Tuning a minibinder against ribosomal protein bS16

The target is small ribosomal subunit protein bS16: MVRLRMMRMGRKNRPYYRIGAFDAHEERDGKIIENLGTYDPMESNNEKQVTLKKERVEYWLGVGAKPTESVASVLKKFGIALKK

The starting design is a 93-residue minibinder: SPEEEREDKLINVYALIDDGSPASEIVSAIRRLAATEGAEENAEDFADDLKPIFRLHLGAASSVIKELLKVGDDDEVVQKIFAAAQEVVAENQ

Structure prediction before any mutation:
């Protein structure tokens, strides 16, 4: 099963995230299937705060990938439907 | 993994603050973060990561402070995050 989740990037005291498709059963960190974007919670410009490959996100959702709670929150902010 | 779960709950706090969610929802998310495995060992890191977010959203910081004063919570992790919000608001007075 594929999950859409965030991976912490950058350094301590500077939250910054990659959004990606990952294997849900995988215990090994860094086994990314596809890079889907970034989330920078410290970015004051709302247009730059999130980057998304929207078509790829929609593809993964369409084939049954499950977003984590955090990814779901970000997707709703940018108007991406969470159903197939 | 416990680390992944902690990070997911922390990100959800960021997202709710950024979205302008009601303070009760933000506090609920803070409590969920505090309930994760290993939260106590990471409470200082949560506070450090949340301070710049509170600085960008002073209204949210103030509302979270008011909500926690109203409902109360003795949890060590919740208190550390509460103190972070207080520090940020005090910096801007």
């Amino acid at each position: 099963m594929v999950r859409l989740r965030m991976m912490r990037m950058g350094r301590k005291n500077r939250p910054y995230y990659r959004i990606g498709a990952f294997d849900a059963h995988e215990e090994r960190d860094g086994k990314i299937i596809e890079n889907l974007g970034t989330y920078d919670p410290m970015e004051s410009n709302n247009e730059k705060q999130v980057t998304l490959k929207k078509e790829r996100v929609e593809y993964w959702l369409g084939v049954g990938a499950k977003p984590t709670e955090s990814v779901a929150s970000v997707l709703k902010k940018f108007g991406i439907a969470l159903k197939k | 993994s416990p680390e992944e779960e902690r990070e997911d709950k922390l990100i959800n706090v960021y997202a709710l603050i950024d979205d302008g969610s009601p303070a009760s929802e933000i506090v609920s998310a803070i409590r969920r973060l505090a309930a994760t495995e290993g939260a106590e060992e990471n409470a200082e890191d949560f506070a450090d990561d949340l301070k710049p977010i509170f600085r960008l959203h002073l209204g949210a910081a103030s509302s979270v402070i008011k909500e926690l004063l109203k409902v109360g919570d003795d949890d060590e992790v919740v208190q550390k995050i509460f103190a972070a919000a207080q520090e940020v608001v005090a910096e801007n007075q």

The site on the target combines nonpolar and aromatic residues (Met6, Pro15, Tyr17, Tyr39, Pro41, Met42), basic ones (Arg5, Arg8, Lys12, Lys77) and the polar stretch of Thr68, Glu69 and Ser70. The binder meets it with helices 1 and 3. All structures and outcomes here are computed rather than measured, so real binding may differ. Each variant is made from and compared with the baseline, meaning the best design so far.

What's the likely effect of Asn12→Thr together with Leu56→Lys in the binder? Likely no real change in binding. On helix 1, Thr12 still rests against the target's Glu69 but trades a hydrogen bond to it for one to the Ser70 backbone. On helix 3, Leu56 lies against the target's Met42, whereas lysine hydrogen bonds to the backbone of Pro41 and Glu43. These may be even exchanges, and neither is kept.

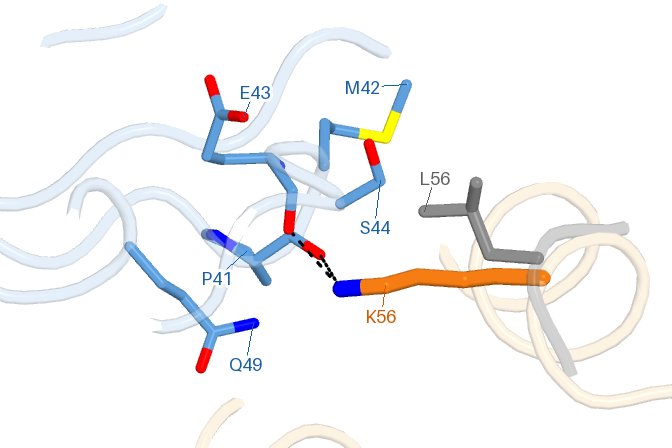
Leu56→Lys, with the old side chain in gray, the new one in orange, and target residues including Pro41, Met42 and Glu43 in blue. Each close-up shows one of several predicted models, with close polar atoms joined by dashes; a bond that most other predictions lack is treated as absent in the text.

Is Asp48→Asn, on helix 3, likely to strengthen binding? No, it is probably neutral. Aspartate sits against the target's Asn13, while the uncharged amide only grazes it, and the binder's Asp49 loses its hydrogen bond to the Asn13 backbone. These loop contacts seem to count for little, and the baseline stands.

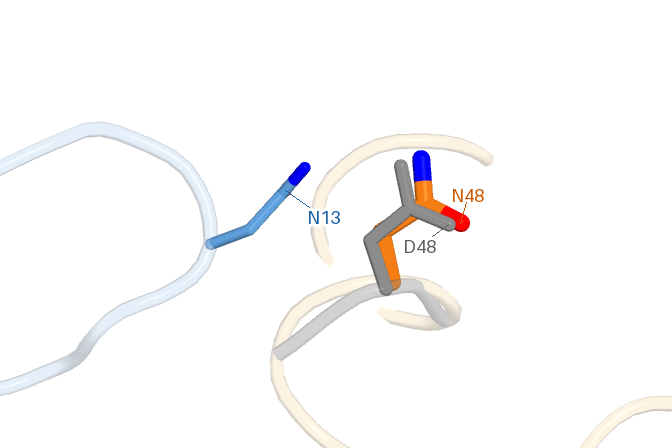
Asp48→Asn beside the target's Asn13.

Could you estimate whether Asp8→His strengthens, weakens or preserves binding? It weakens it greatly, by this estimate. Asp8, on helix 1, hydrogen bonds to the target's Thr68 and to both the side chain and backbone of Ser70. With histidine, the binder cannot be placed reliably on the target. A bulky ring presumably cannot reproduce the bonds of a compact carboxylate, and Asp8 stays.

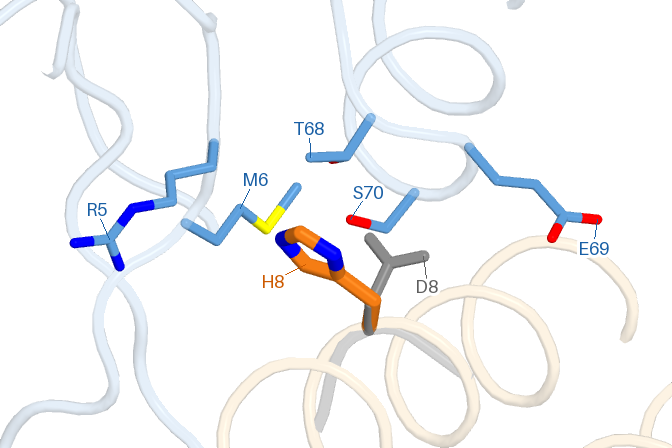
Asp8→His, with the variant laid onto the earlier design's pose, near the target's Thr68, Glu69 and Ser70.

What's the likely effect of Glu7→Tyr? Likely a large loss in binding. Glu7, on helix 1, lies against the target's Arg8 and Tyr17, forming a salt bridge with the first and a hydrogen bond with the second. The tyrosine variant has no dependable bound arrangement and is dropped. It removes a charge and adds a large ring, and this variant alone cannot say which matters.

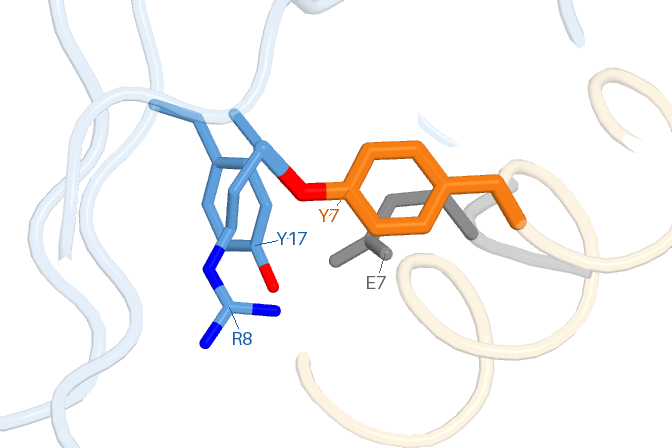
Glu7→Tyr with the target's Arg8 and Tyr17.

Are Asn12→Arg and Asp49→Gly together likely to strengthen binding? No, they are probably neutral. Arg12 stays against the target's Glu69 but hydrogen bonds to Ser73 instead. On helix 3, glycine gives up Asp49's salt bridge to the target's Arg8 and its bond to the Asn13 backbone, and merely brushes Pro15. Either those links are dispensable or the arginine compensates. The baseline is unchanged.

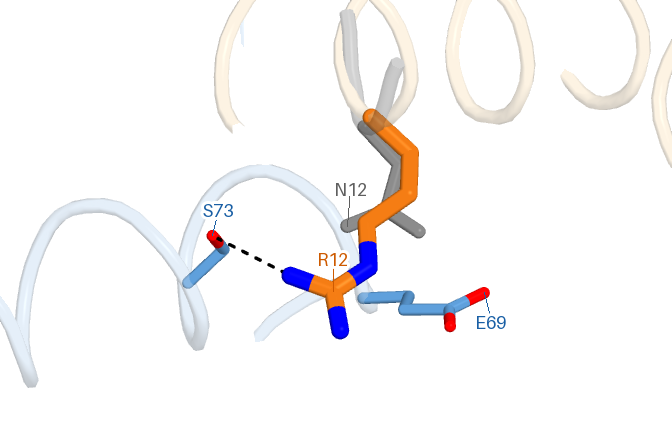
Asn12→Arg near the target's Glu69 and Ser73.

What is your best estimate for Ile11→Glu: stronger, weaker or preserved binding? Much weaker, by this estimate. Ile11, on helix 1, nestles among the target's Met6, Tyr17, Tyr39 and Ser70, and with glutamate the prediction settles on no convincing complex. Burying a carboxylate in these largely nonpolar surroundings would strip away its water with little in return, which plausibly explains the loss. Isoleucine remains.

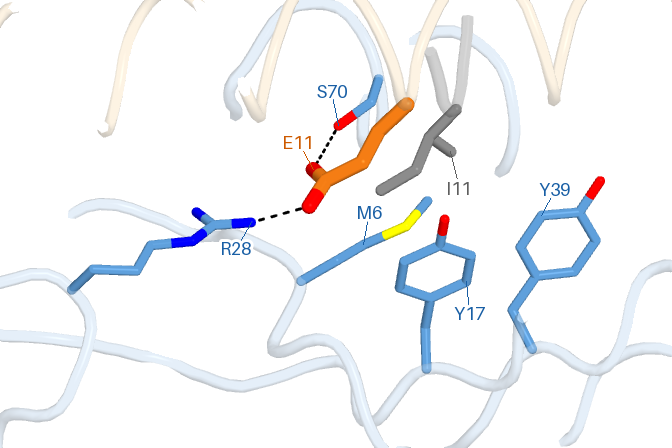
Ile11→Glu among the target's Met6, Tyr17, Tyr39 and Ser70.

What's the likely effect of Asp8→Leu? Likely a large loss in binding, so it is set aside. Leucine branches much as aspartate does, but its side chain cannot hydrogen bond to the target's Thr68 or Ser70, and the binder's placement becomes uncertain. This suggests that the spot needs a polar partner for its hydroxyl groups, and that filling the space is not enough.

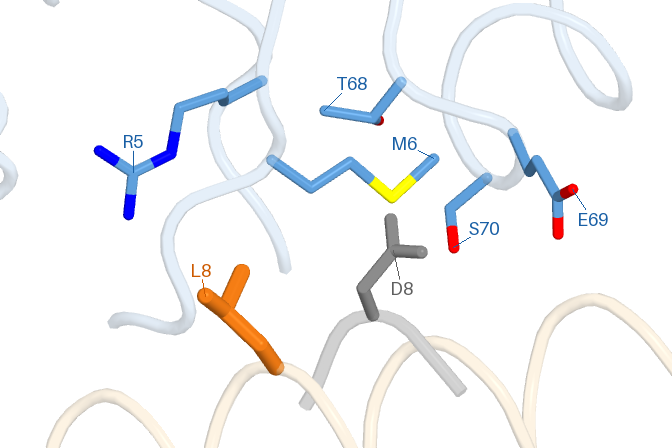
Asp8→Leu facing the target's Thr68, Glu69 and Ser70.

Is Asp18→Asn, on helix 1, likely to strengthen binding? Yes, likely. Aspartate hydrogen bonds to the target's Gln49 and forms a salt bridge with Lys77. Asparagine instead leans on Gln49 and hydrogen bonds to Tyr39 and the Pro41 backbone. An amide can donate hydrogen bonds as well as accept them, which may be worth more here than the salt bridge. This variant becomes the baseline.

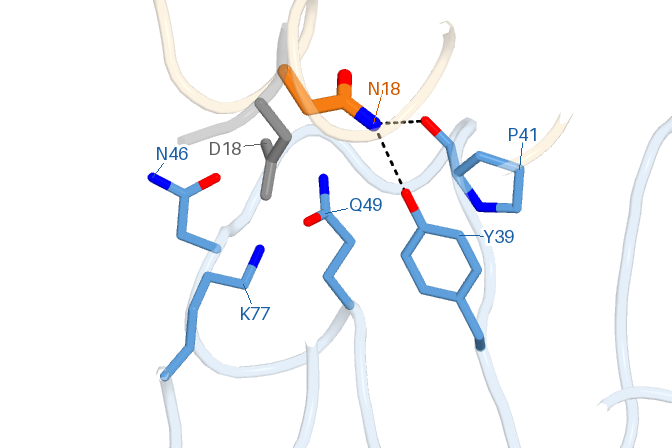
Asp18→Asn with the target's Tyr39, Pro41, Gln49 and Lys77.

Would you expect Glu7→Asp to strengthen, weaken or preserve binding? It preserves it, by this estimate. The shorter acid loses its hold on the target's Arg8 and Tyr17. Elsewhere, the binder's Glu4 and Asp8 settle against the Thr68 to Ser70 stretch, while its Asn12 and Asn18 lose hydrogen bonds to Glu69 and Tyr39. Since Glu7's contacts can be spared, the trouble with tyrosine is more probably its bulk. The baseline keeps glutamate.

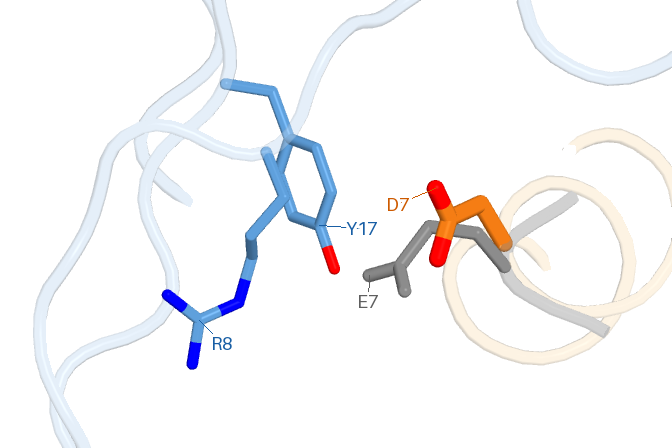
Glu7→Asp beside the target's Arg8 and Tyr17.

What's the likely effect of Asp8→Arg? Likely a large loss in binding. Arginine might seem a good match for the target's nearby Glu69, but it only rests on Thr68. Aspartate's hydrogen bonds vanish, as do those from the binder's Asn12 to Glu69 and Asn18 to Tyr39. Taken with histidine and leucine, this suggests that Asp8's close hydrogen bonding outweighs any repulsion from Glu69, and it is retained.

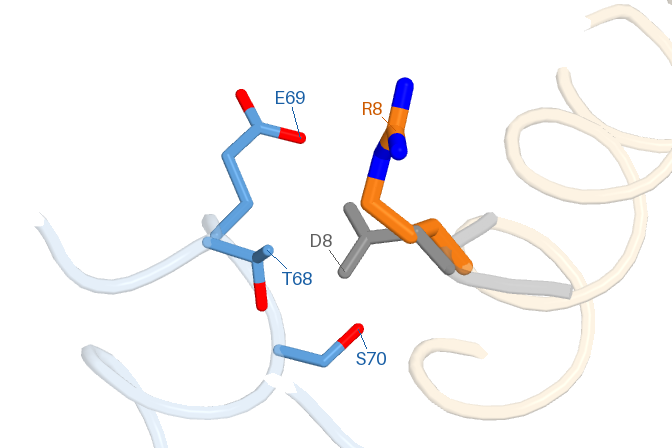
Asp8→Arg near the target's Thr68, Glu69 and Ser70.

Is Asn18→Glu likely to strengthen binding? No, it probably weakens it. Glutamate hydrogen bonds to the target's Tyr39 and Gln49 and touches Pro41, but lacks asparagine's bond to the Pro41 backbone. A salt bridge from the binder's Asp48 to the target's Lys12 also disappears. Both acids trail asparagine at position 18, pointing to a preference for a neutral hydrogen bond donor, and Asn18 stays.

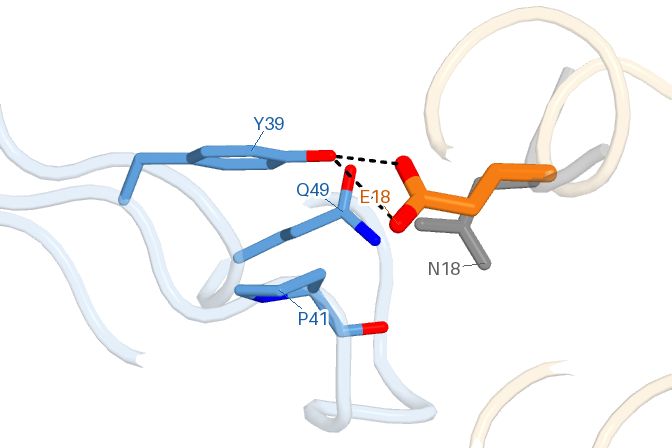
Asn18→Glu with the target's Tyr39, Pro41 and Gln49.

Could you estimate whether Asn12→His with Asp49→Asn strengthens, weakens or preserves binding? The pair preserves it, by this estimate. His12 keeps the hydrogen bond to the target's Glu69 and adds one to Ser73. Asn49 hydrogen bonds to the target's Arg8 in place of the salt bridge and lets go of Asn13. The binder's Arg32 gains a salt bridge to Glu69, while its Asp48 loses the one to Lys12. These polar trades appear to cancel, and neither substitution is adopted.

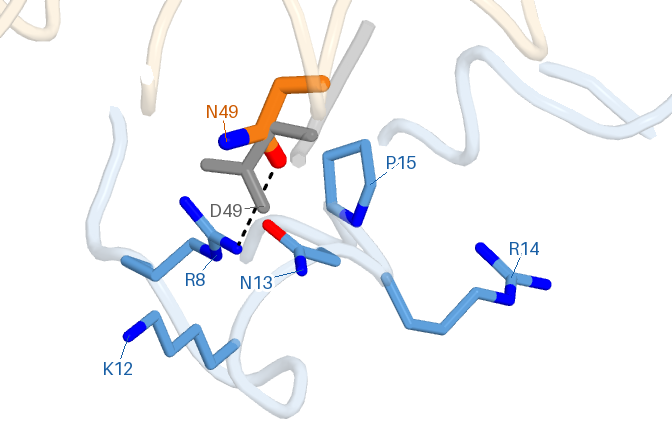
Asp49→Asn near the target's Arg8, Lys12 and Asn13.

What's the likely effect of Ala15→Leu, on helix 1? Likely a gain in binding. Alanine hardly reaches the target's Tyr39, whereas leucine fits against Tyr39, Ser70 and Val74. The binder's Asn12 and Tyr14 also gain contact with Ser70 and Tyr39, respectively. Filling this partly nonpolar gap is the probable benefit, and it comes despite the loss of Asp48's salt bridge to the target's Lys12. Leu15 joins Asn18 in the baseline.

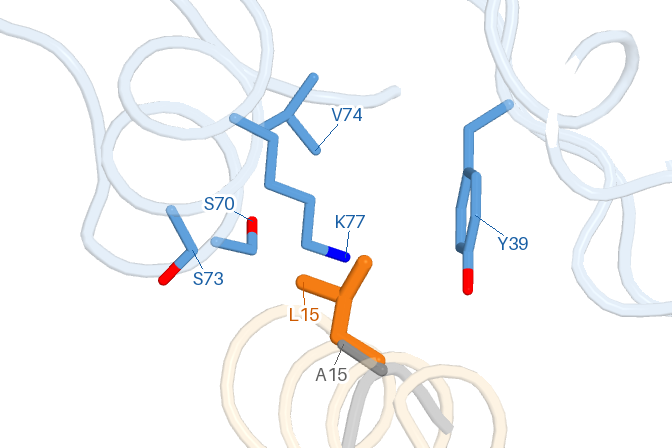
Ala15→Leu among the target's Tyr39, Ser70 and Val74.

Is Leu56→Tyr likely to strengthen binding? No, it probably weakens it. Both side chains lie against the target's Met42, so the contacts do not explain the difference. Since flexible lysine is tolerated here, at least alongside Thr12, a rigid ring may simply be harder to accommodate. Leucine is kept.

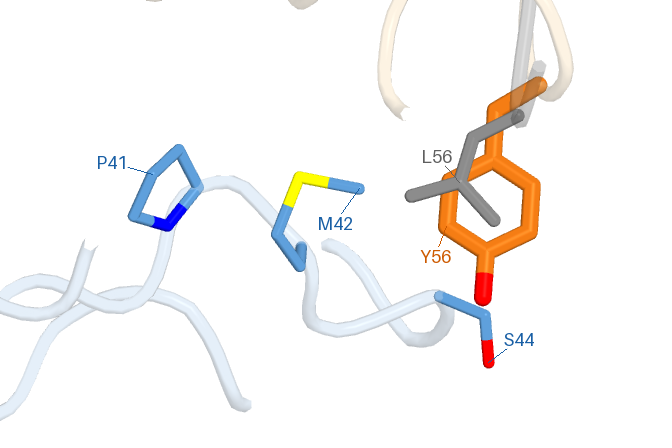
Leu56→Tyr beside the target's Pro41, Met42 and Ser44.

Would you expect Tyr14→Leu with Asp19→Asn, both on helix 1, to strengthen, weaken or preserve binding? They strengthen it, by this estimate. Leu14 covers the same target residues as tyrosine: Pro15, Tyr17, Tyr39 and Pro41. Asn19 replaces a salt bridge to the target's Lys77 with a hydrogen bond. The binder's Leu15 backbone also gains a hydrogen bond to Tyr39, and its Pro52 now touches Asn13. The smaller leucine may let the helix seat better, but neither substitution can be credited alone. Both enter the baseline.

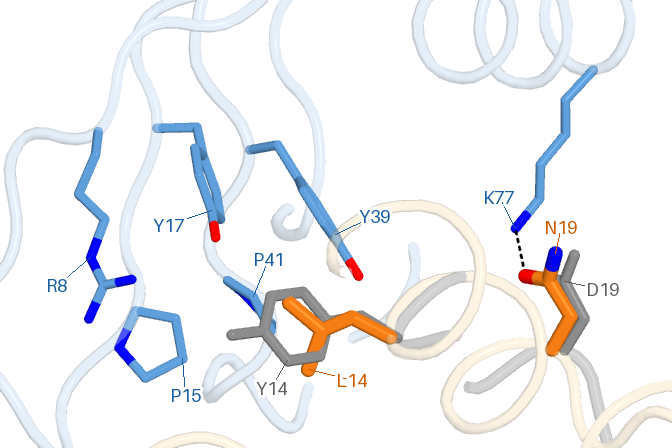
Tyr14→Leu and Asp19→Asn with the target's Pro15, Tyr17, Tyr39, Pro41 and Lys77.

What's the likely effect of Asp48→Asn on this baseline? Likely no real change in binding. The side chain shifts from the target's Lys12 to Asn13, while the binder's Pro52 leaves Asn13 and its Glu7 draws against Arg8. As before, the charge at position 48 seems unimportant, and the substitution is not carried forward.

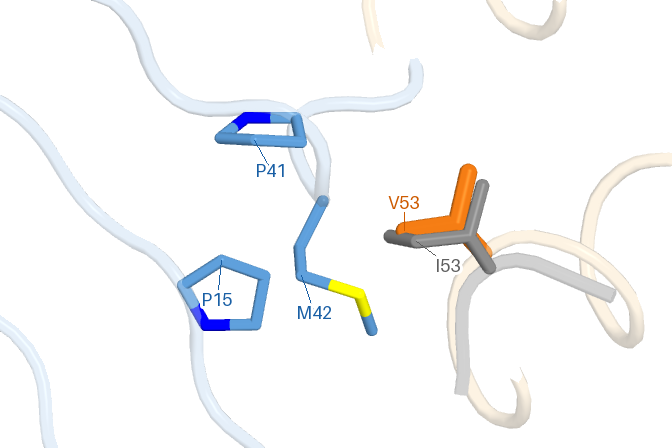
Asp48→Asn near the target's Lys12 and Asn13.

Is Asp45→Pro, on helix 3, likely to strengthen binding?Before that is answered, a correction: the variant Ile53→Val belongs just ahead of this second Asp48→Asn, on the same baseline, and the preceding close-up shows Ile53→Val with the target's Pro15, Pro41 and Met42. Is Ile53→Val likely to strengthen binding? No, it is probably neutral. Isoleucine, on helix 3, rests on the target's Pro41 and Met42, while the shorter valine only skims them and Pro15. Tight packing seems optional here, and Ile53 stays.

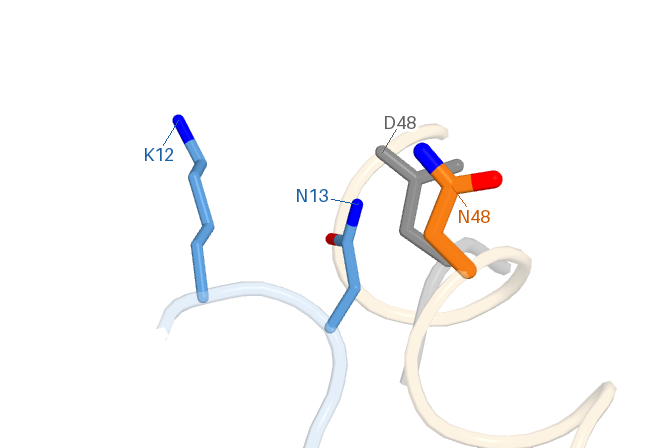
The Asp48→Asn substitution, with the target's Lys12 and Asn13.

So does Asp45→Pro strengthen, weaken or preserve binding? It preserves it, by this estimate. Proline gives up the salt bridge to the target's Lys12 and makes no lasting contact. The binder's Leu14 also loses touch with Pro41, and its Asp49 with the Asn13 backbone. Polar links to this loop again appear expendable, and the baseline holds.

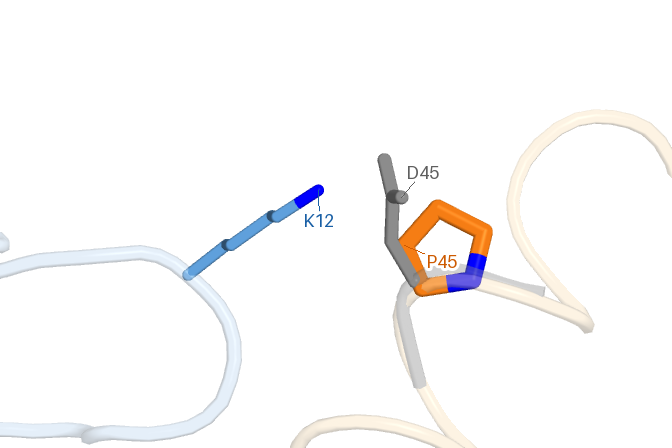
Asp45→Pro beside the target's Lys12.

The best design overall carries Tyr14→Leu, Ala15→Leu, Asp18→Asn and Asp19→Asn, and is predicted to bind far better than the start: SPEEEREDKLINVLLLINNGSPASEIVSAIRRLAATEGAEENAEDFADDLKPIFRLHLGAASSVIKELLKVGDDDEVVQKIFAAAQEVVAENQ

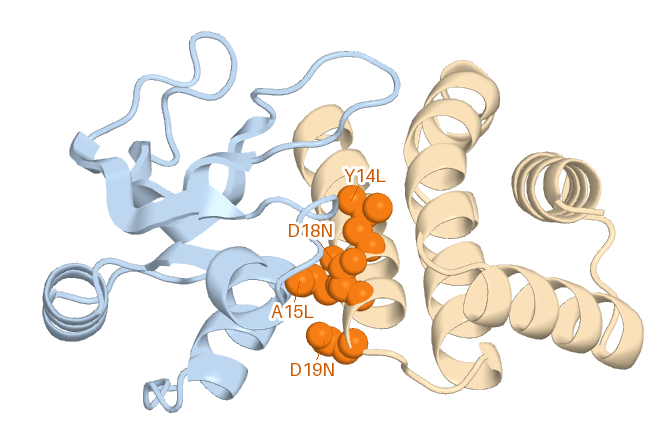
The final complex, with the target in pale blue, the binder in pale orange and side chains that differ from the start as orange spheres.

What does this target want from a binder? The predictions favor an interface carried by helix 1. They favor aspartate at position 8 for hydrogen bonds to the target's Thr68 and Ser70, and aliphatic side chains at 11, 14 and 15 over the surface around Tyr17, Tyr39 and Val74. A neutral amide is preferred at 18 and suits 19, though Asn19 and Leu14 are supported only as a pair. Position 7 accepts either acid, while 12 and the helix 3 positions 45, 48, 49 and 53 tolerate the substitutions tried. The predictions argue against larger or nonpolar residues at 8, an acid at 11 or 18, and tyrosine at 7 or 56.